# Mutating a nanobody against a GIY-YIG nuclease family protein

The target was a GIY-YIG nuclease family protein from *Phenylobacterium*, possibly a single domain of it.

Target sequence: MQDFIELLGASGAAYRFRRRLTGTPHLPAAGNYVLVQETASGFKVLTVGASLDLSTLRPPSAARTGRRQSHLFTRLNIARAARTAEHEDLAANYQAARLVTDDA

Starting nanobody, numbered sequentially along the chain: QVQLQESGGGLVQAGDSLRLSCAASGRTSSIDYVGWFRQAPGKEREFVAGINWGRGYTHYADFVKGRFTISRDNVKNTVYLQMNSLKPEDTAVYYCAALVDLVGTTSASFYKYWGQGTQVTVSS

Backbone model:
């Protein structure tokens, strides 16, 4: 599985995410994240999210035999305005994904 | 289950235009995104342009600077890359690639379906 993915928003902007390995601590910083599932046809974005603290996210465990593997990717984004704008831009492009934010 | 075939490459002079085509066959209803990548000798594949199959959102690399336009014909299952004002640094093999379930990325490693490539050579 790749260490990075650059995802495109509806605006045409590209956003770089780093894969979070299971068991590796993350900085307790705000940012954006995506959950990506391996599929028979490639990859699928399951979740587009924003978090006040990326360290609270739990990367998926290794998939059991016969189940699809998922991967958590994160992007540091401390400024709320930028984090919200990027979340909305990605959400507009990934309308089938689950949308999650904790900054209510 | 998706096959892609590029065409339209060739040798041209700086300032000329070319139109590349990417014809899709097989399970084309499952395509969500088509991207064009290019690879010059000794360089990594780099994203050029892409188009969302359903919604039609388009994306362009910064080096394109409005010179290239991507479009699609869903009846013919074909994506076009119109390349204007070509420069010698545009010389590369151009590949089309398709995503299923992923609605766009500049990261080539996430594309499962690839064409064979078409050579574009721009002489000064």
């Amino acid at each position: 599985m790749q260490d990075f993915i650059e995802l495109l928003g509806a605006s045409g902007a590209a956003y770089r995410f780093r894969r979070r390995l299971t068991g590796t601590p993350h900085l307790p910083a705000a940012g954006n994240y995506v959950l990506v599932q391996e599929t028979a046809s490639g990859f699928k974005v399951l979740t587009v999210g924003a978090s006040l603290d990326l360290s609270t996210l739990r990367p998926p465990s290794a998939a059991r035999t016969g189940r699809r593997q998922s991967h958590l990717f994160t992007r540091l984004n401390i400024a709320r305005a930028a984090r919200t704008a990027e979340h909305e831009d990605l959400a507009a492009n990934y309308q089938a994904a689950r949308l999650v934010t904790d900054d209510a | 289950q998706v096959q892609l075939q590029e065409s339209g490459g060739g040798l041209v002079q700086a300032g000329d235009s070319l139109r590349l085509s990417c014809a899709a066959s097989g399970r084309t209803s499952s395509i969500d995104y088509v991207g064009w990548f290019r690879q010059a000798p000794g360089k990594e594949r780099e994203f050029v342009a892409g188009i969302n199959w359903g919604r039609g959102y388009t994306h362009y690399a910064d080096f394109v600077k409005g010179r290239f336009t991507i479009s699609r014909d869903n009846v013919k299952n074909t994506v076009y890359l119109q390349m204007n004002s070509l420069k010698p640094e545009d010389t590369a093999v151009y590949y089309c690639a398709a995503l299923v379930d992923l609605v766009g990325t500049t990261s080539a490693s996430f594309y499962k379906y690839w064409g064979q490539g078409t050579q574009v050579t721009v002489s000064s």

All structures and binding effects below were computed, and none has been tested experimentally.

## 1. N52I

With N52I in CDR2, predicted binding went down. Asn52 had only grazed target Asn93, and the isoleucine variant could not be placed reliably. This spot may prefer a polar side chain. The starting nanobody remained the baseline.

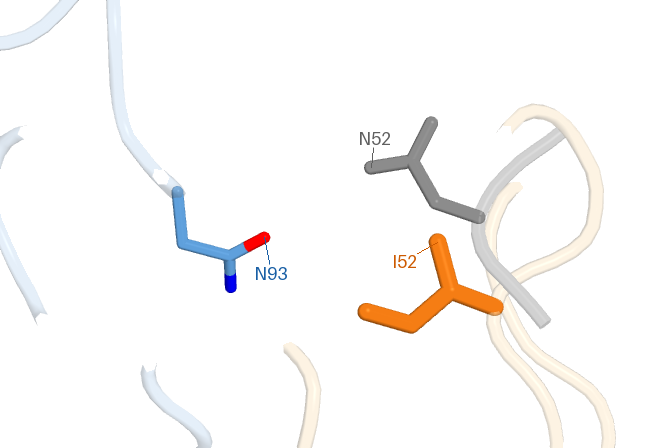
N52I beside target Asn93, with the old side chain gray, the new one orange and target residues blue. The close-ups each come from a single predicted structure, whose polar contacts are dashed; the description keeps to bonds found in a majority of the models.

## 2. D101N+G104P+F110S

When D101N+G104P+F110S was introduced into CDR3, predicted binding declined. Asp101 had hydrogen-bonded to target Ser41 and touched Lys44, the Gly104 backbone had bonded to target Tyr94, and Phe110 had rested against target Met1, Gln2, Ile5 and Phe43. The new complex was uncertain, and no single mutation could be blamed.

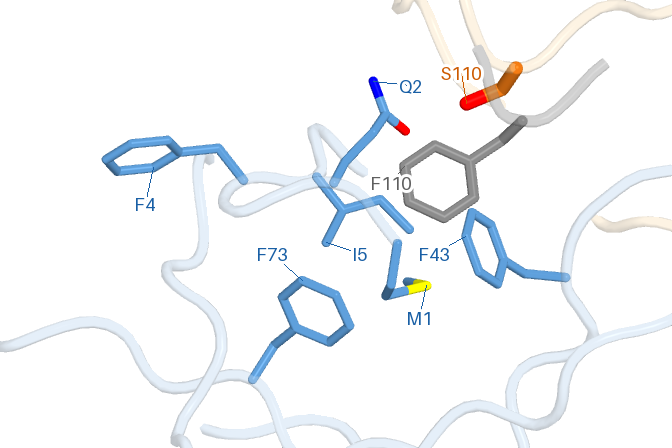
F110S with target Met1, Gln2, Ile5 and Phe43.

## 3. H59K

The H59K variant was a weaker predicted binder than the baseline. In CDR2, His59 had lain against target Leu8 and Gly12 and hydrogen-bonded to the Gly9 backbone. Lysine gave no dependable model, perhaps because a flexible chain cannot reproduce the ring's fit.

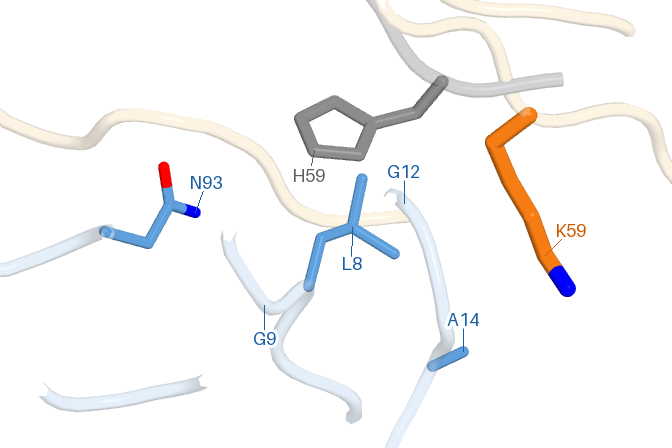
H59K near target Leu8, Gly9 and Gly12.

## 4. V103G

After V103G in CDR3, the nanobody was predicted to hold the target far more tightly. Val103 had leaned on target Tyr94 and made a backbone hydrogen bond to Asn93. Glycine's backbone bonded to both, although binder Asp101 lost its bond to target Ser41. Removing the branched side chain may have let the loop settle better. This design became the baseline.

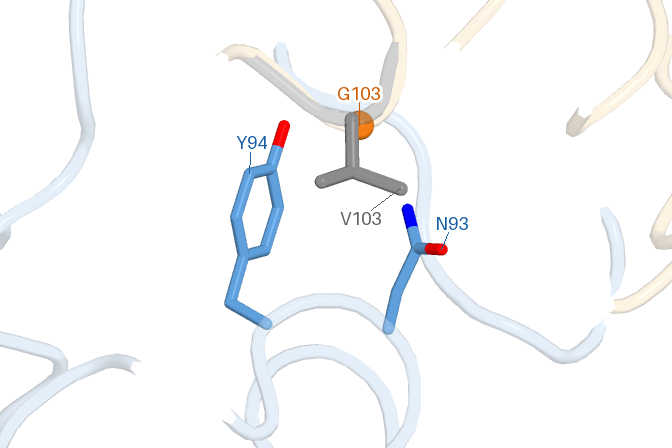
V103G beside target Asn93 and Tyr94.

## 5. R55G

Once R55G was introduced into CDR2, the modeled interaction weakened sharply. Arg55 had both touched and hydrogen-bonded to target Gln95. The variant's placement was doubtful, but glycine has no side chain to supply that reach, which probably explained the loss.

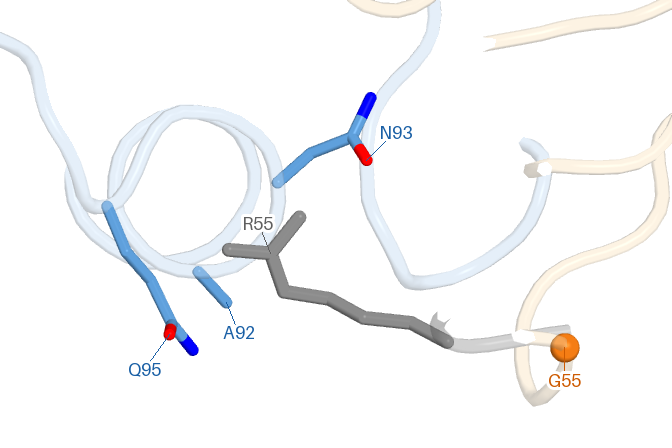
R55G, laid onto the earlier design's pose, with target Ala92, Asn93 and Gln95.

## 6. G104P

With G104P alone, predicted binding fell steeply. The Gly104 backbone in CDR3 had hydrogen-bonded to target Tyr94 and the Leu8 backbone. No trustworthy complex emerged with proline, which lacks an amide hydrogen and restricts the chain, so it plausibly disrupted this arrangement.

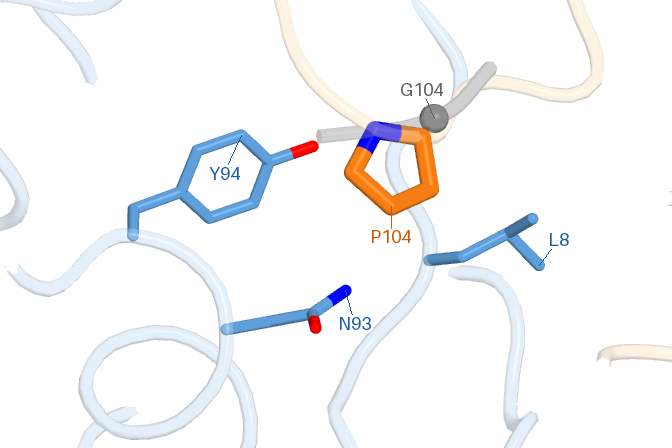
G104P near target Leu8, Asn93 and Tyr94.

## 7. N52D

When N52D was introduced, predicted binding declined greatly. In this baseline, Asn52 hydrogen-bonded to target Asn93, whereas the aspartate variant's position was unresolved. Aspartate keeps the shape but adds charge and, like isoleucine, has no side-chain donor. Both results suggested that the neutral amide mattered.

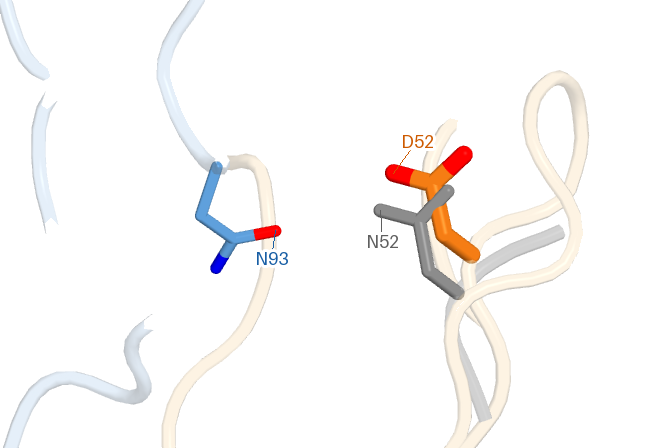
N52D beside target Asn93.

## 8. H59N

The H59N variant was a much weaker predicted binder. Yet asparagine kept histidine's contacts with target Leu8 and Gly12 and its hydrogen bond to the Gly9 backbone, so the contacts did not explain the drop.

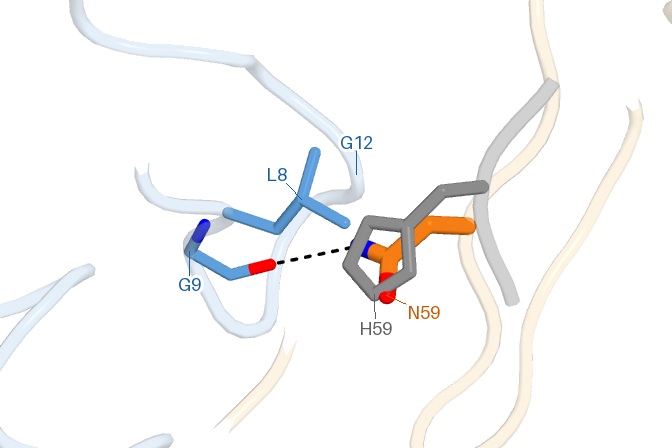
H59N with target Leu8, Gly9 and Gly12.

## 9. Y57F

After Y57F in CDR2, the nanobody was expected to bind about as tightly as the baseline. Phenylalanine kept tyrosine's contact with target Ala10 but left Asn93, while binder Asp101 regained its bond to target Ser41. The hydroxyl appeared dispensable, but the mutation was not retained.

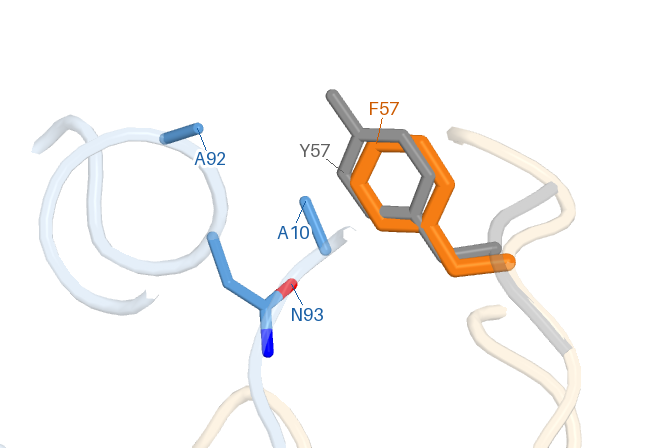
Y57F near target Ala10, Ala92 and Asn93.

## 10. G103A

Once G103A was introduced, the modeled interaction weakened greatly. Alanine touched target Asn93 and Tyr94 but lost glycine's backbone hydrogen bonds to them. A new bond from binder Arg55 to the target Ala92 backbone apparently did not compensate. As with valine, a nonpolar side chain may have hindered the backbone's approach.

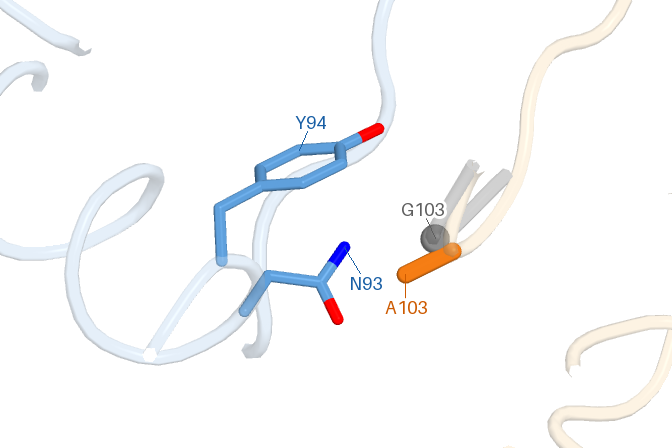
G103A beside target Asn93 and Tyr94.

## 11. T106R

With T106R in CDR3, predicted binding stayed about level. Arginine kept the backbone pairing with target Glu6 and the Leu8 contact, lost threonine's side-chain bond to Glu6, and reached Ala14. Elsewhere, binder residues 101 and 102 gained hydrogen bonds to target Thr39, Ser41 and Phe43, while residues 102–104 lost contacts with target Tyr94, Asn93 and Leu8. These shifts may have canceled out, and the baseline stood.

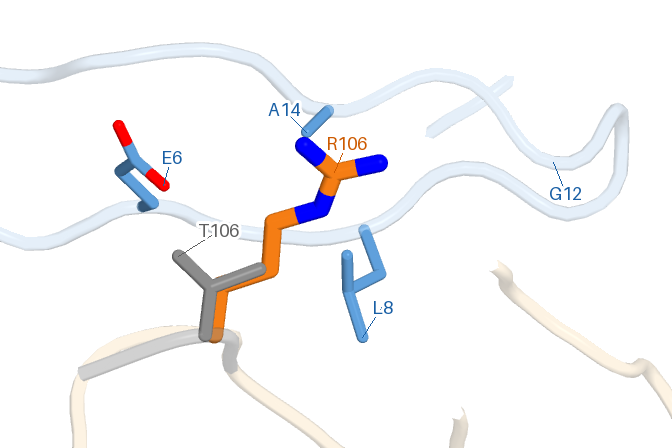
T106R with target Glu6, Leu8 and Ala14.

## 12. H59L

When H59L was introduced, predicted binding declined sharply, and the complex could not be modeled with confidence. Leucine cannot make histidine's side-chain bond to the target Gly9 backbone. However, asparagine had kept that bond and still fared poorly, so the position probably needed the ring's shape as well.

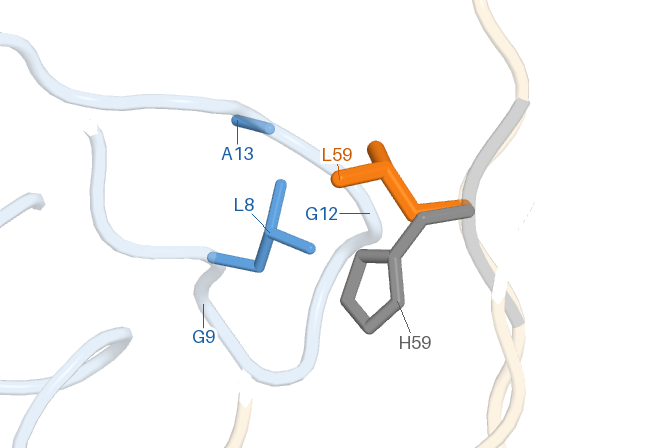
H59L, laid onto the earlier design's pose, with target Leu8, Gly9 and Gly12.

## 13. L102F

The L102F variant was a far stronger predicted binder. Leu102 in CDR3 had touched target Val45 and Tyr94, and phenylalanine also reached Ile5, Leu7, Phe43 and Lys44. The larger ring probably filled this mostly hydrophobic patch better. Binder Asn52 gained a bond to the target Asn93 backbone, while Gly104 lost its pairing with target Leu8. This design became the baseline.

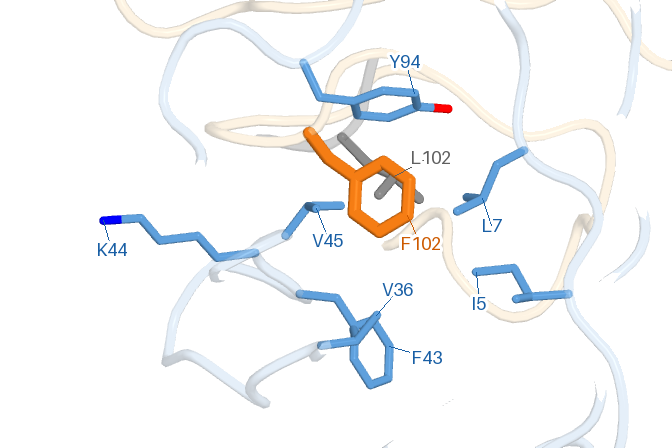
L102F among target Ile5, Leu7, Phe43, Lys44, Val45 and Tyr94.

## 14. Y57F

After Y57F on the new baseline, the predicted grip was essentially unchanged. The ring kept its contacts with target Ala10 and Asn93, although binder Asn52 lost its bond to the Asn93 backbone. The hydroxyl again seemed unimportant, and tyrosine stayed.

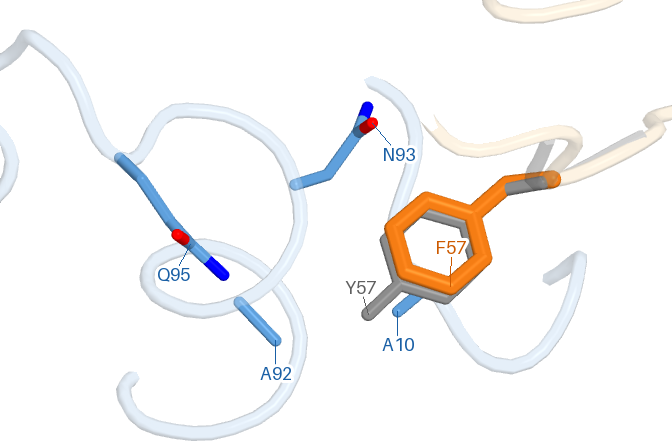
Y57F with target Ala10, Ala92, Asn93 and Gln95.

## 15. Y57K

Once Y57K was introduced, the modeled interaction weakened. Tyrosine had rested against target Ala10 and Asn93, whereas lysine only brushed Ala10, Ser11 and Gly12. Binder Asn52 lost its bonds to target Asn93, and Arg55 its packing against target Gln95, though Gly104 regained its pairing with target Leu8. Position 57 appeared to prefer an uncharged, hydrophobic surface.

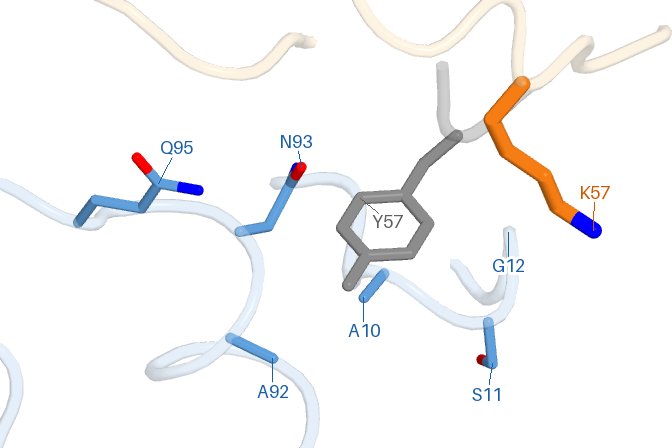
Y57K near target Ala10, Ser11, Gly12 and Asn93.

## 16. Y57L+G103Q+Y113H

With Y57L+G103Q+Y113H, predicted binding went up, and this design became the baseline. Leu57 kept the contact with target Ala10 but not Asn93. Gln103 preserved the backbone bond to target Asn93 and added packing against Asn93 and Tyr94. In CDR3, His113 only skimmed target Ser41, which tyrosine had contacted.

Binder Arg55 gained bonds to the target Ala92 and Asn93 backbones, while Asn52 lost its bond to the latter and Lys112 left target Ser41. No single mutation could be credited, but position 103 evidently could accommodate a side chain in this setting.

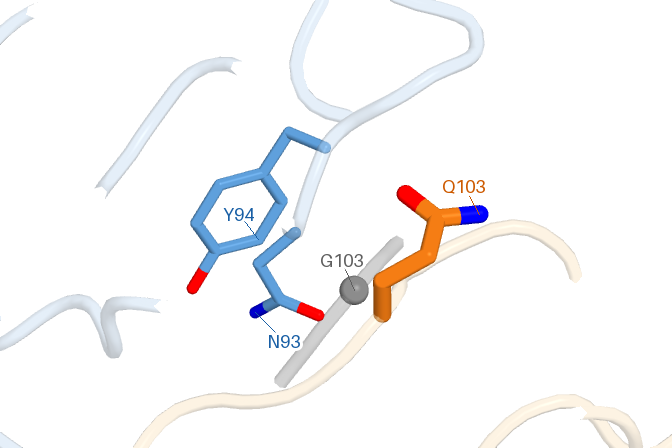
G103Q beside target Asn93 and Tyr94.

## 17. F102I

When F102I was introduced, predicted binding declined greatly. Isoleucine still touched target Phe43 and Tyr94 but lost Ile5, Leu7, Lys44 and Val45. Binder Gln103 and Thr106 lost packing against target Asn93 and Glu6, respectively, while Asp101 gained contacts with target Thr39 and Phe43. Like leucine, isoleucine seemed too small for the patch, and phenylalanine stayed.

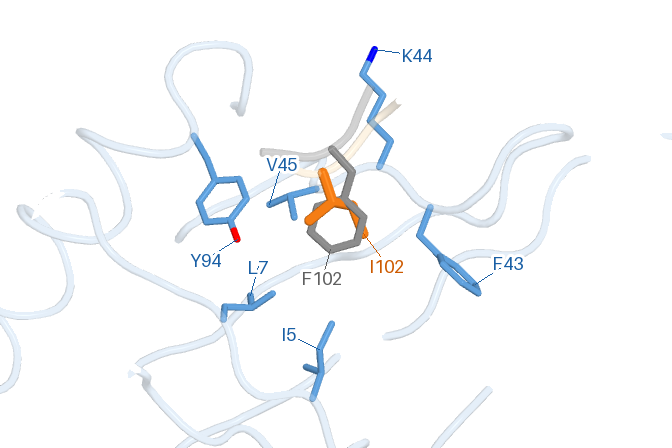
F102I among target Ile5, Leu7, Phe43, Lys44, Val45 and Tyr94.

## What this target wants from a binder

The best design was design 16, carrying Y57L+L102F+V103Q+Y113H relative to the start. Its interface was modeled confidently, and its predicted binding was far stronger than the starting nanobody's.

Final sequence: QVQLQESGGGLVQAGDSLRLSCAASGRTSSIDYVGWFRQAPGKEREFVAGINWGRGLTHYADFVKGRFTISRDNVKNTVYLQMNSLKPEDTAVYYCAALVDFQGTTSASFYKHWGQGTQVTVSS

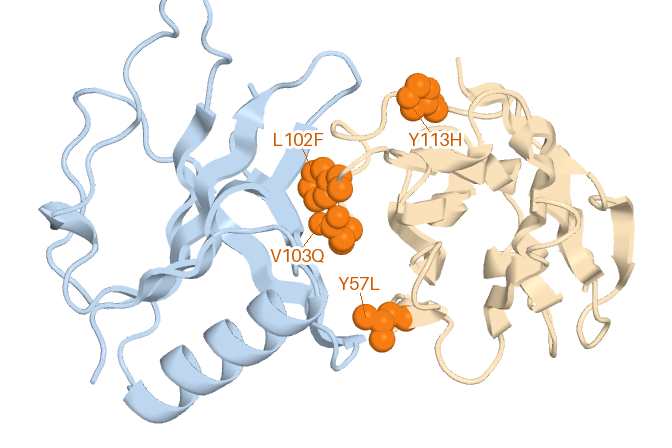
The final complex, with the target pale blue, the binder pale orange and side chains that differ from the start as orange spheres.

In CDR3, the predictions favor a large aromatic residue at 102, filling the patch around target Ile5, Leu7, Phe43, Val45 and Tyr94. They favor a backbone at 103 and 104 that can hydrogen-bond to target Asn93 and Tyr94. Glycine suited both positions, and glutamine at 103 worked alongside other mutations. Binder residues 105–107 bonded to target Glu6, with threonine or arginine acceptable at 106. Phe110 covered target Met1, Gln2, Ile5 and Phe43, and Asp101 formed a salt bridge with target Lys44, though neither binder residue was mutated alone.

In CDR2, the predictions favor asparagine at 52 near target Asn93, arginine at 55 reaching target Ala92, Asn93 and Gln95, a hydrophobic side chain at 57 against target Ala10, and histidine at 59 beside target Leu8, Gly9 and Gly12.

They disfavor isoleucine or aspartate at 52, glycine at 55, lysine at 57, and lysine, asparagine or leucine at 59. They also argue against smaller aliphatic residues at 102, alanine or valine at 103, and proline at 104.